Biochemist: The target is dehydrogenase/reductase SDR family member 6.

Target sequence: MNLNVRSMYLMIRTFLPKMLKQKSGNIINMSSVASSIKGVVNRCVYSTSKAAVIGLTKSVAADFIEQGIRCNCICPGTVDTPSLRERIQARPDPEQALQDFLDRQKTGRMATAEEVAHLFVYLASDESAYVTGNELIIDGGWSL

Starting minibinder, 75 residues: MKKKQKKKLLKVLKEFLDPYDGDNDVTITVVPPNEDDKLQIIIDDDYEEDDEIIEILATIDDDGDVFIKKYIEKK

What is the site like?

Structural biologist: It is a target strand flanked by largely hydrophobic helical surfaces, with a polar region at one end. The binder lays its first strand alongside, its helix on one flank and its sheet on the other. Every structure here is computed, and every effect reflects a model's assessment of the interface rather than a measurement.

Biochemist: Trial 1 makes the binder substitutions Asn24Pro, Ile28Asp and Val30Leu. What do they replace?

Structural biologist: Asn24 grazes target Tyr46, binder Ile28 rests on target Met30 and Phe120, and Val30 pairs with the target strand. The variant ranks worse and cannot be placed reliably. Burying a charge at position 28 is one plausible cause.

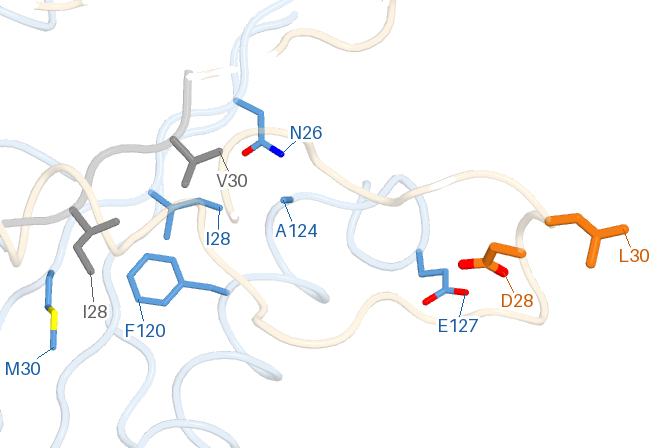
Val30Leu and Ile28Asp overlaid on the earlier pose near target Ile28, Met30 and Phe120, with old side chains gray, new ones orange and target residues blue. These views use one predicted model apiece and draw its polar contacts as dashes; the text counts only contacts that most of the models share.

Biochemist: What about trial 2, with Leu10Tyr, Tyr20Glu and Gly22Lys?

Structural biologist: Helix residue Leu10 lies against target Ala117, His118 and Val121. In the loop, Tyr20 covers target Met30 and Val79, and Gly22's backbone hydrogen-bonds to target Tyr46. Predicted affinity falls. The pose is again uncertain, so contacts cannot tell us why.

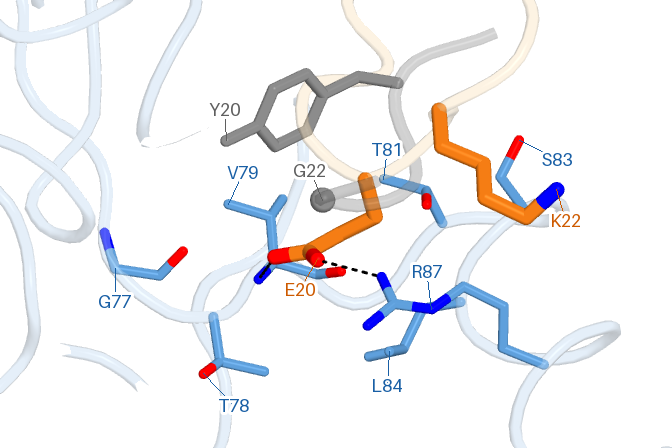
Tyr20Glu and Gly22Lys near target Val79, Thr81 and Ser83.

Biochemist: Trial 3 brings Asp25Leu, Pro32Lys and Asp44Gln.

Structural biologist: These strand residues touch target Asn4, Met19 and Ser7, respectively. The set is expected to enhance affinity and becomes the working design. Leu25 meets target Tyr46, Gln44 keeps the bond to target Ser7, and Lys32 pairs backbones with target Asn26. Unlike proline, lysine has a backbone NH, which may improve strand pairing.

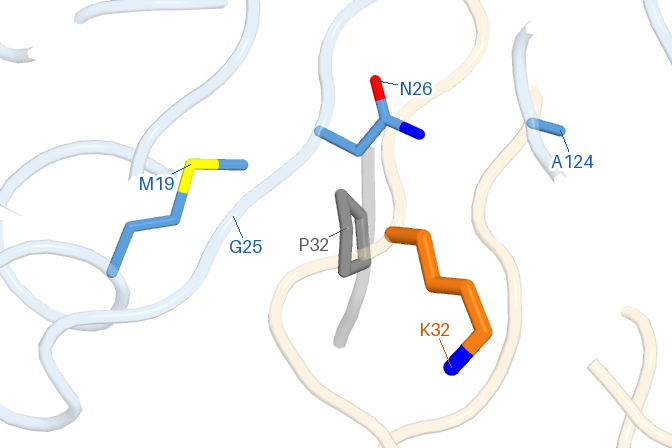
Pro32Lys beside target Met19, Gly25 and Asn26.

Biochemist: How do Lys14Leu, Asp18Glu and Tyr20Phe fare in trial 4?

Structural biologist: Lys14 forms a salt bridge with target Glu114, Asp18 contacts target Pro82 and Ser83, and Tyr20 hydrogen-bonds to target Gly77. The changes are predicted to be harmless, but offer no gain and are not kept. Phe20 still covers target Met30 and Val79, suggesting that the ring matters more than the hydroxyl.

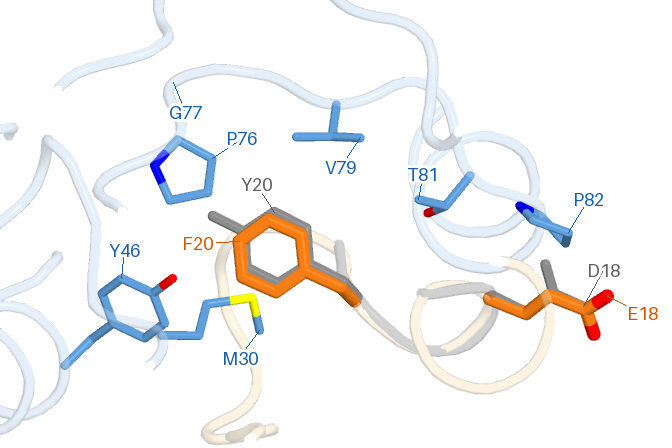
Tyr20Phe and Asp18Glu among target Met30, Val79 and Pro82.

Biochemist: Trial 5 combines Leu13Ala, Tyr20His and Glu48Trp.

Structural biologist: Leu13 sits against target Ala117 and Phe120, Tyr20 occupies its hydrophobic patch, and loop residue Glu48 skims target Val45. This ranks far worse. The pose moves, His20 leaves the patch, and Asp18 loses backbone pairing with target Ser83. A smaller, more polar ring may anchor the loop poorly.

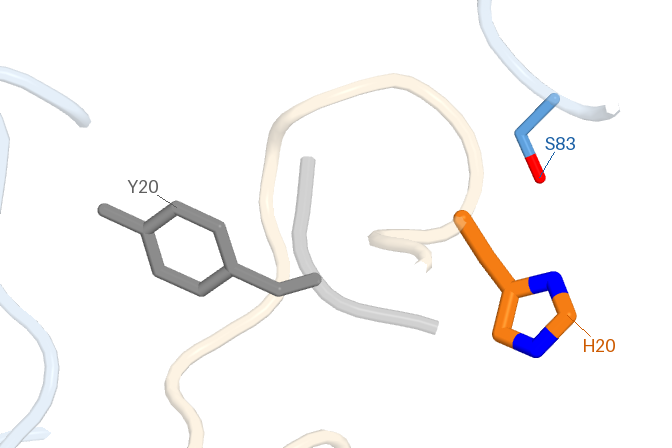
Tyr20His near target Ser83, with the old binder overlaid on the new pose.

Biochemist: And Thr29Ile, Pro33Asn and Asp37Asn in trial 6?

Structural biologist: Thr29 touches target Met11 and hydrogen-bonds to target Asn29, Pro33 is peripheral, and Asp37 forms a salt bridge with target Lys18. Predicted affinity rises, so all three enter the working design. In a shifted pose, Ile29 nestles among target Met11, Phe15, Met19 and Ile27. That hydrophobic burial probably outweighs the lost polar contacts.

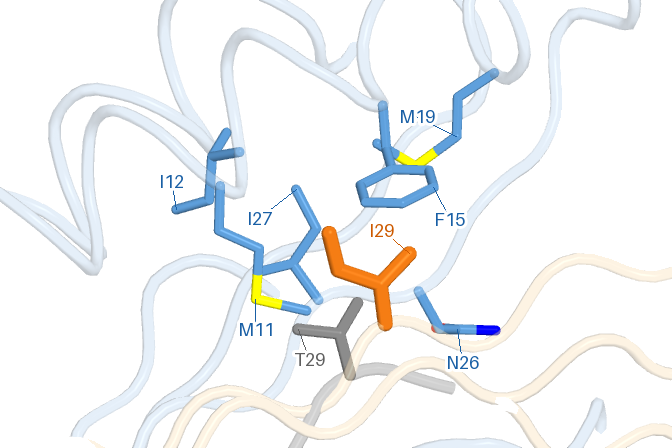
Thr29Ile among target Met11, Phe15, Met19 and Ile27, with the old binder overlaid on the new pose.

Biochemist: Trial 7 has Lys6Trp, Leu25Ile and Val26Ala.

Structural biologist: On the helix, Lys6 pairs with target Glu127. Leu25 now touches target Asn4 and Met8, and Val26 leans on target Met30. The combination is predicted to be very harmful. Trp6 reaches target Tyr122 but gives up the salt bridge, while Ala26 holds target Met30 only through the backbone. Either loss could matter.

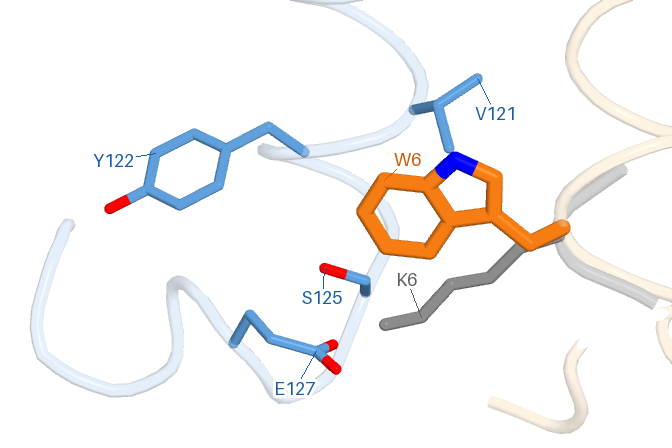
Lys6Trp beside target Val121, Tyr122 and Glu127.

Biochemist: What happens with Leu9Arg, Leu13Met and Ile28Val in trial 8?

Structural biologist: Leu9 contacts target Val121, while binder Leu13 and Ile28 share target Phe120. Predicted affinity falls sharply. The replacements retain those contacts, leaving the cause unclear, although Lys6 loses its salt bridge, perhaps disturbed by the nearby arginine.

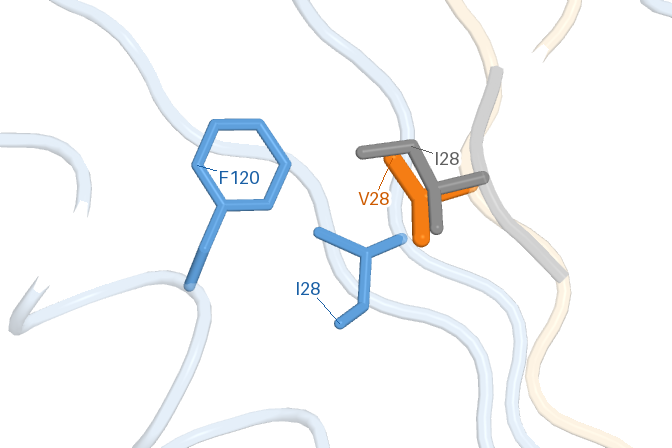
Ile28Val next to target Ile28 and Phe120.

Biochemist: Trial 9 makes Ile28Leu, Lys32Pro and Ile42Val.

Structural biologist: Binder Ile28 touches target Phe120, Lys32's backbone bonds to target Gln22, and Ile42, on the second strand, covers target Met11 and Phe15. The variant ranks far worse. Those contacts survive, but Gly22 loses target Lys50 and Val30 loses target Ala124. Proline may constrain the strand, or valine may fill less space; neither effect is isolated.

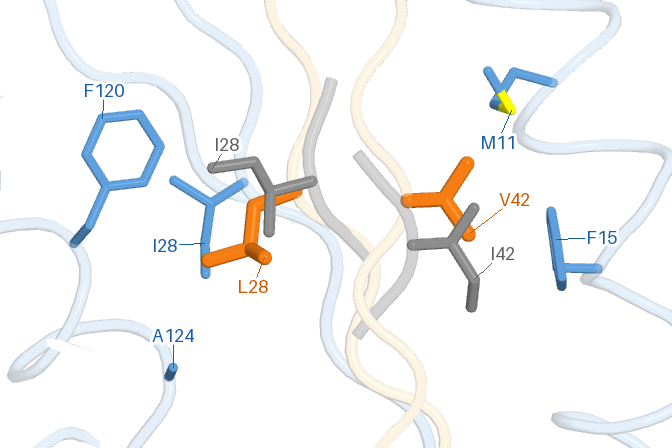
Ile28Leu and Ile42Val with target Met11, Phe15, Ile28 and Phe120.

Biochemist: And trial 10, with Lys6Ile, Val26Ser and Asn33Tyr?

Structural biologist: Lys6 has its salt bridge, Val26 holds target Met30 by backbone and side chain, and Asn33 brushes target Gln22. These substitutions are expected to reduce affinity greatly. The binder shifts, the bridge disappears, and Ser26 lets go of target Met30. A small polar residue probably suits that methionine poorly.

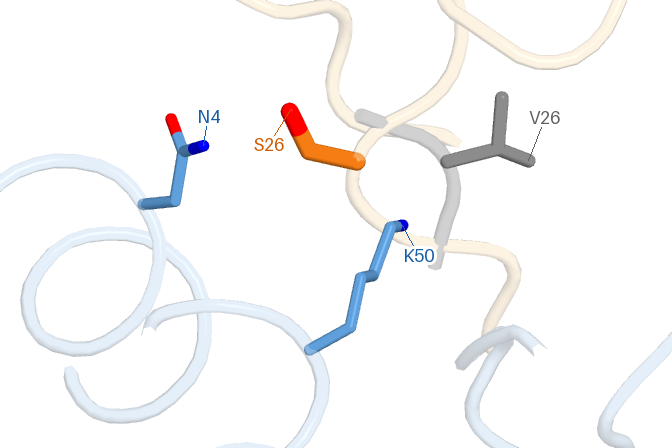
Val26Ser near target Asn4 and Lys50, with the old binder overlaid on the new pose.

Biochemist: Trial 11 introduces Val30Thr, Ile42Glu and Glu48Ser.

Structural biologist: Val30 meets target Ala124, Ile42 covers target Met11 and Phe15, and Glu48 hardly reaches target Asn4. Predicted affinity falls steeply. Thr30 keeps only its backbone pairing, and neither Glu42 nor Ser48 makes a lasting contact. The likely cost is offering polar groups to nonpolar surfaces.

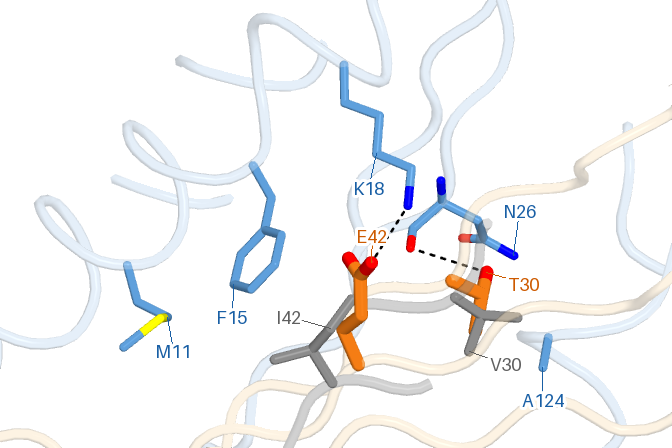
Val30Thr and Ile42Glu near target Met11, Phe15 and Ala124.

Biochemist: What about Ile28Leu, Glu48Pro and Glu55Arg in trial 12?

Structural biologist: Binder Ile28 rests on target Phe120, while Glu48 and third-strand Glu55 make little or no contact. This ranks better and becomes the working design. Leu28 adds side-chain contact with target Ile28, Pro48 meets target Asn4, and Arg55 lies against target Phe15. Broader packing may explain it, but Leu28 also appears in trial 9, so it guarantees no gain.

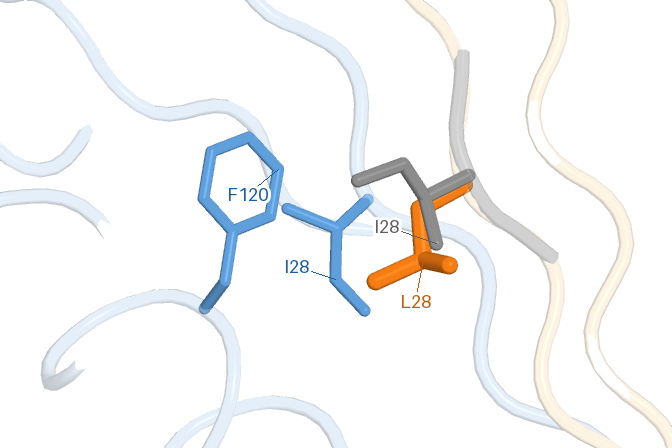
Ile28Leu beside target Ile28 and Phe120.

Biochemist: Trial 13 tries Val26Tyr, Gln44Ser and Asp46Gln.

Structural biologist: Val26 sits on target Met30, and both second-strand residues hydrogen-bond to target Ser7. The set is predicted to be harmful. Tyr26 keeps its predecessor's contacts and Gln46 its hydrogen bond, but Ser44 loses the bond to the target backbone, possibly because it is too short.

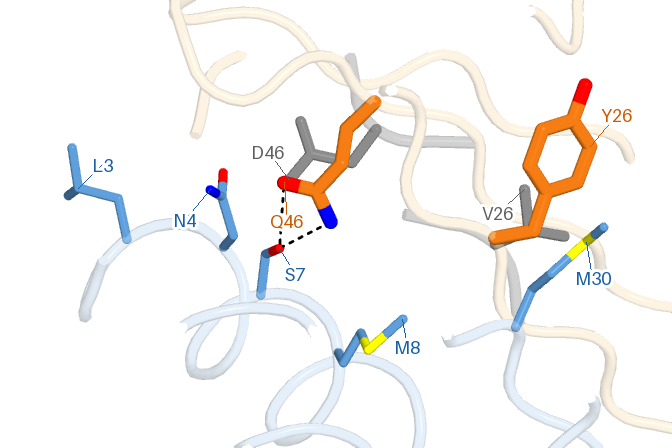
Val26Tyr and Asp46Gln near target Ser7, Met8 and Met30.

Biochemist: How does trial 14 go, with Asn24Phe, Leu25Val and Leu28Ala?

Structural biologist: Asn24's backbone bonds to target Lys50, Leu25 touches target Asn4, and Leu28 spans target Ile28 and Phe120. It ranks worse. The loop loses its bonds to target Lys50, and Ala28's side chain falls short of target Ile28. Both loop and strand probably fit more loosely.

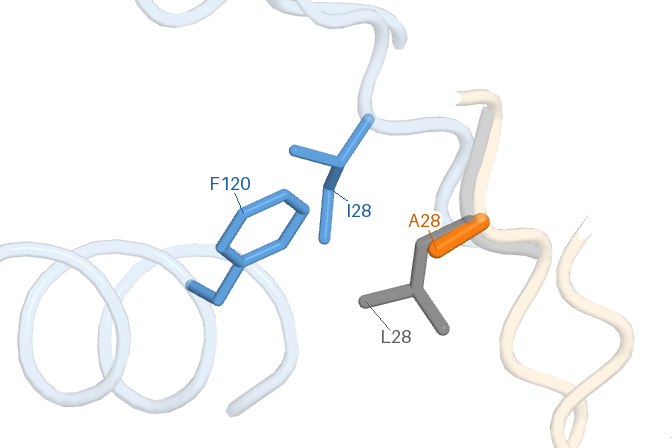
Leu28Ala facing target Ile28 and Phe120.

Biochemist: Trial 15 uses Leu10Ala, Leu13Phe and Arg55Pro.

Structural biologist: The leucines face the target helix bearing Ala117, Phe120 and Val121, and Arg55 touches target Phe15. A large fall in affinity is predicted. Phe13 gains neighbors and Pro55 retains the contact, but Ala10 scarcely reaches the target. Shrinking one helix residue while enlarging another may spoil their joint fit.

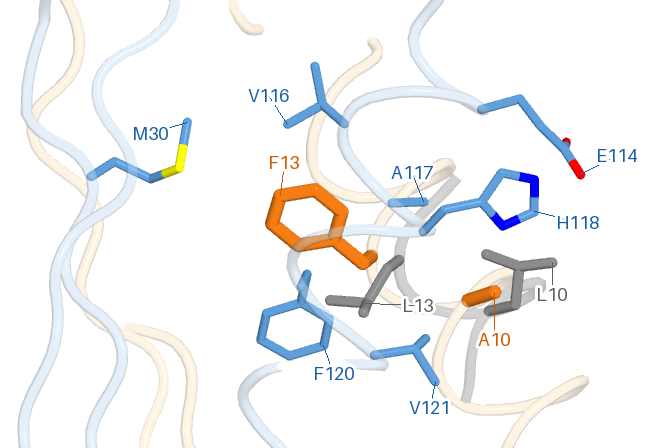
Leu13Phe and Leu10Ala opposite target Ala117, Phe120 and Val121.

Biochemist: And Leu10Tyr, Leu28Ala and Lys32Arg in trial 16?

Structural biologist: Leu10 reaches target Val121, Leu28 spans target Ile28 and Phe120, and Lys32 bonds to target Gln22. Together the changes are expected to reduce affinity. Arg32 keeps that bond, Tyr10 trades target Val121 for Glu114, and Ala28 retains only backbone pairing. Lost hydrophobic contact is the likely cost.

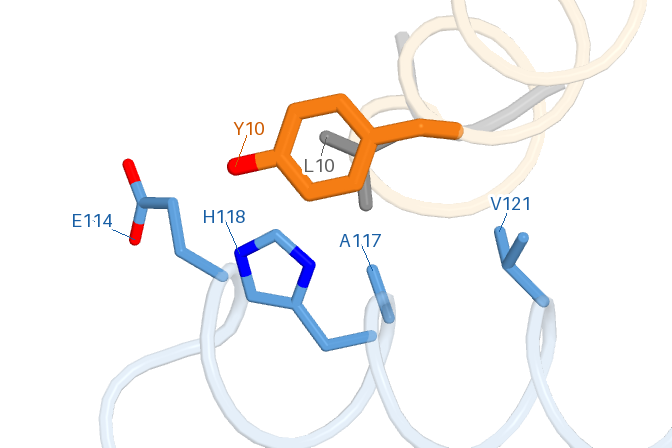
Leu10Tyr beside target Glu114, Ala117, His118 and Val121.

Biochemist: Trial 17 makes Asp18Lys, Val26Ile and Val31Ile.

Structural biologist: Asp18, at the helix end, contacts target Pro82 and Ser83; the valines touch target Met30 and Met19, respectively. The set is predicted to be helpful and is kept. Those contacts persist, and Ile31 also reaches target Lys18. Slightly larger hydrophobic side chains may fill the interface better, though no single substitution can be credited.

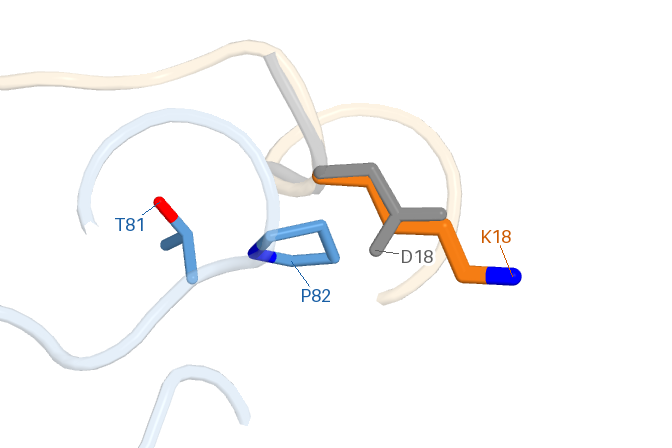
Asp18Lys near target Thr81 and Pro82.

Biochemist: Which design is best overall?

Structural biologist: The one carrying the substitutions from trials 3, 6, 12 and 17. It ranks far better than the start, with a confidently predicted interface.

Its sequence: MKKKQKKKLLKVLKEFLKPYDGDNLITLIVIKNNEDNKLQIIIQDDYPEDDEIIRILATIDDDGDVFIKKYIEKK

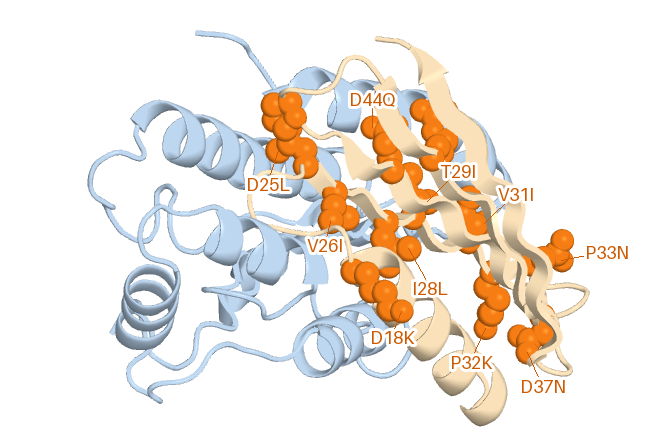
The final complex, with the target pale blue, the binder pale orange and side chains that differ from the start as orange spheres.

Biochemist: So what does this target want from a binder?

Structural biologist: The predictions favor a strand that pairs with the target backbone from Asn26 to Met30 and carries aliphatic side chains on both faces. That means binder Ile26 against target Met30, Leu28 against target Phe120, Val30 against target Ala124, and Ile29 and Ile31 around target Met19. Next door, binder Ile42 covers target Met11 and Phe15, while Gln44 and Asp46 hydrogen-bond to target Ser7.

On the binder helix, they favor leucines at 9, 10 and 13, with Lys6 near target Glu127. The loop does best with tyrosine or phenylalanine at 20 and a backbone that reaches target Lys50 and Ser83.

Because the substitutions come in groups, these preferences are inferences. Still, the predictions argue against putting small or polar residues at binder positions 10, 13, 20, 26, 28 and 42, giving up the Lys6 salt bridge, or swapping the helix leucines for bulky aromatics.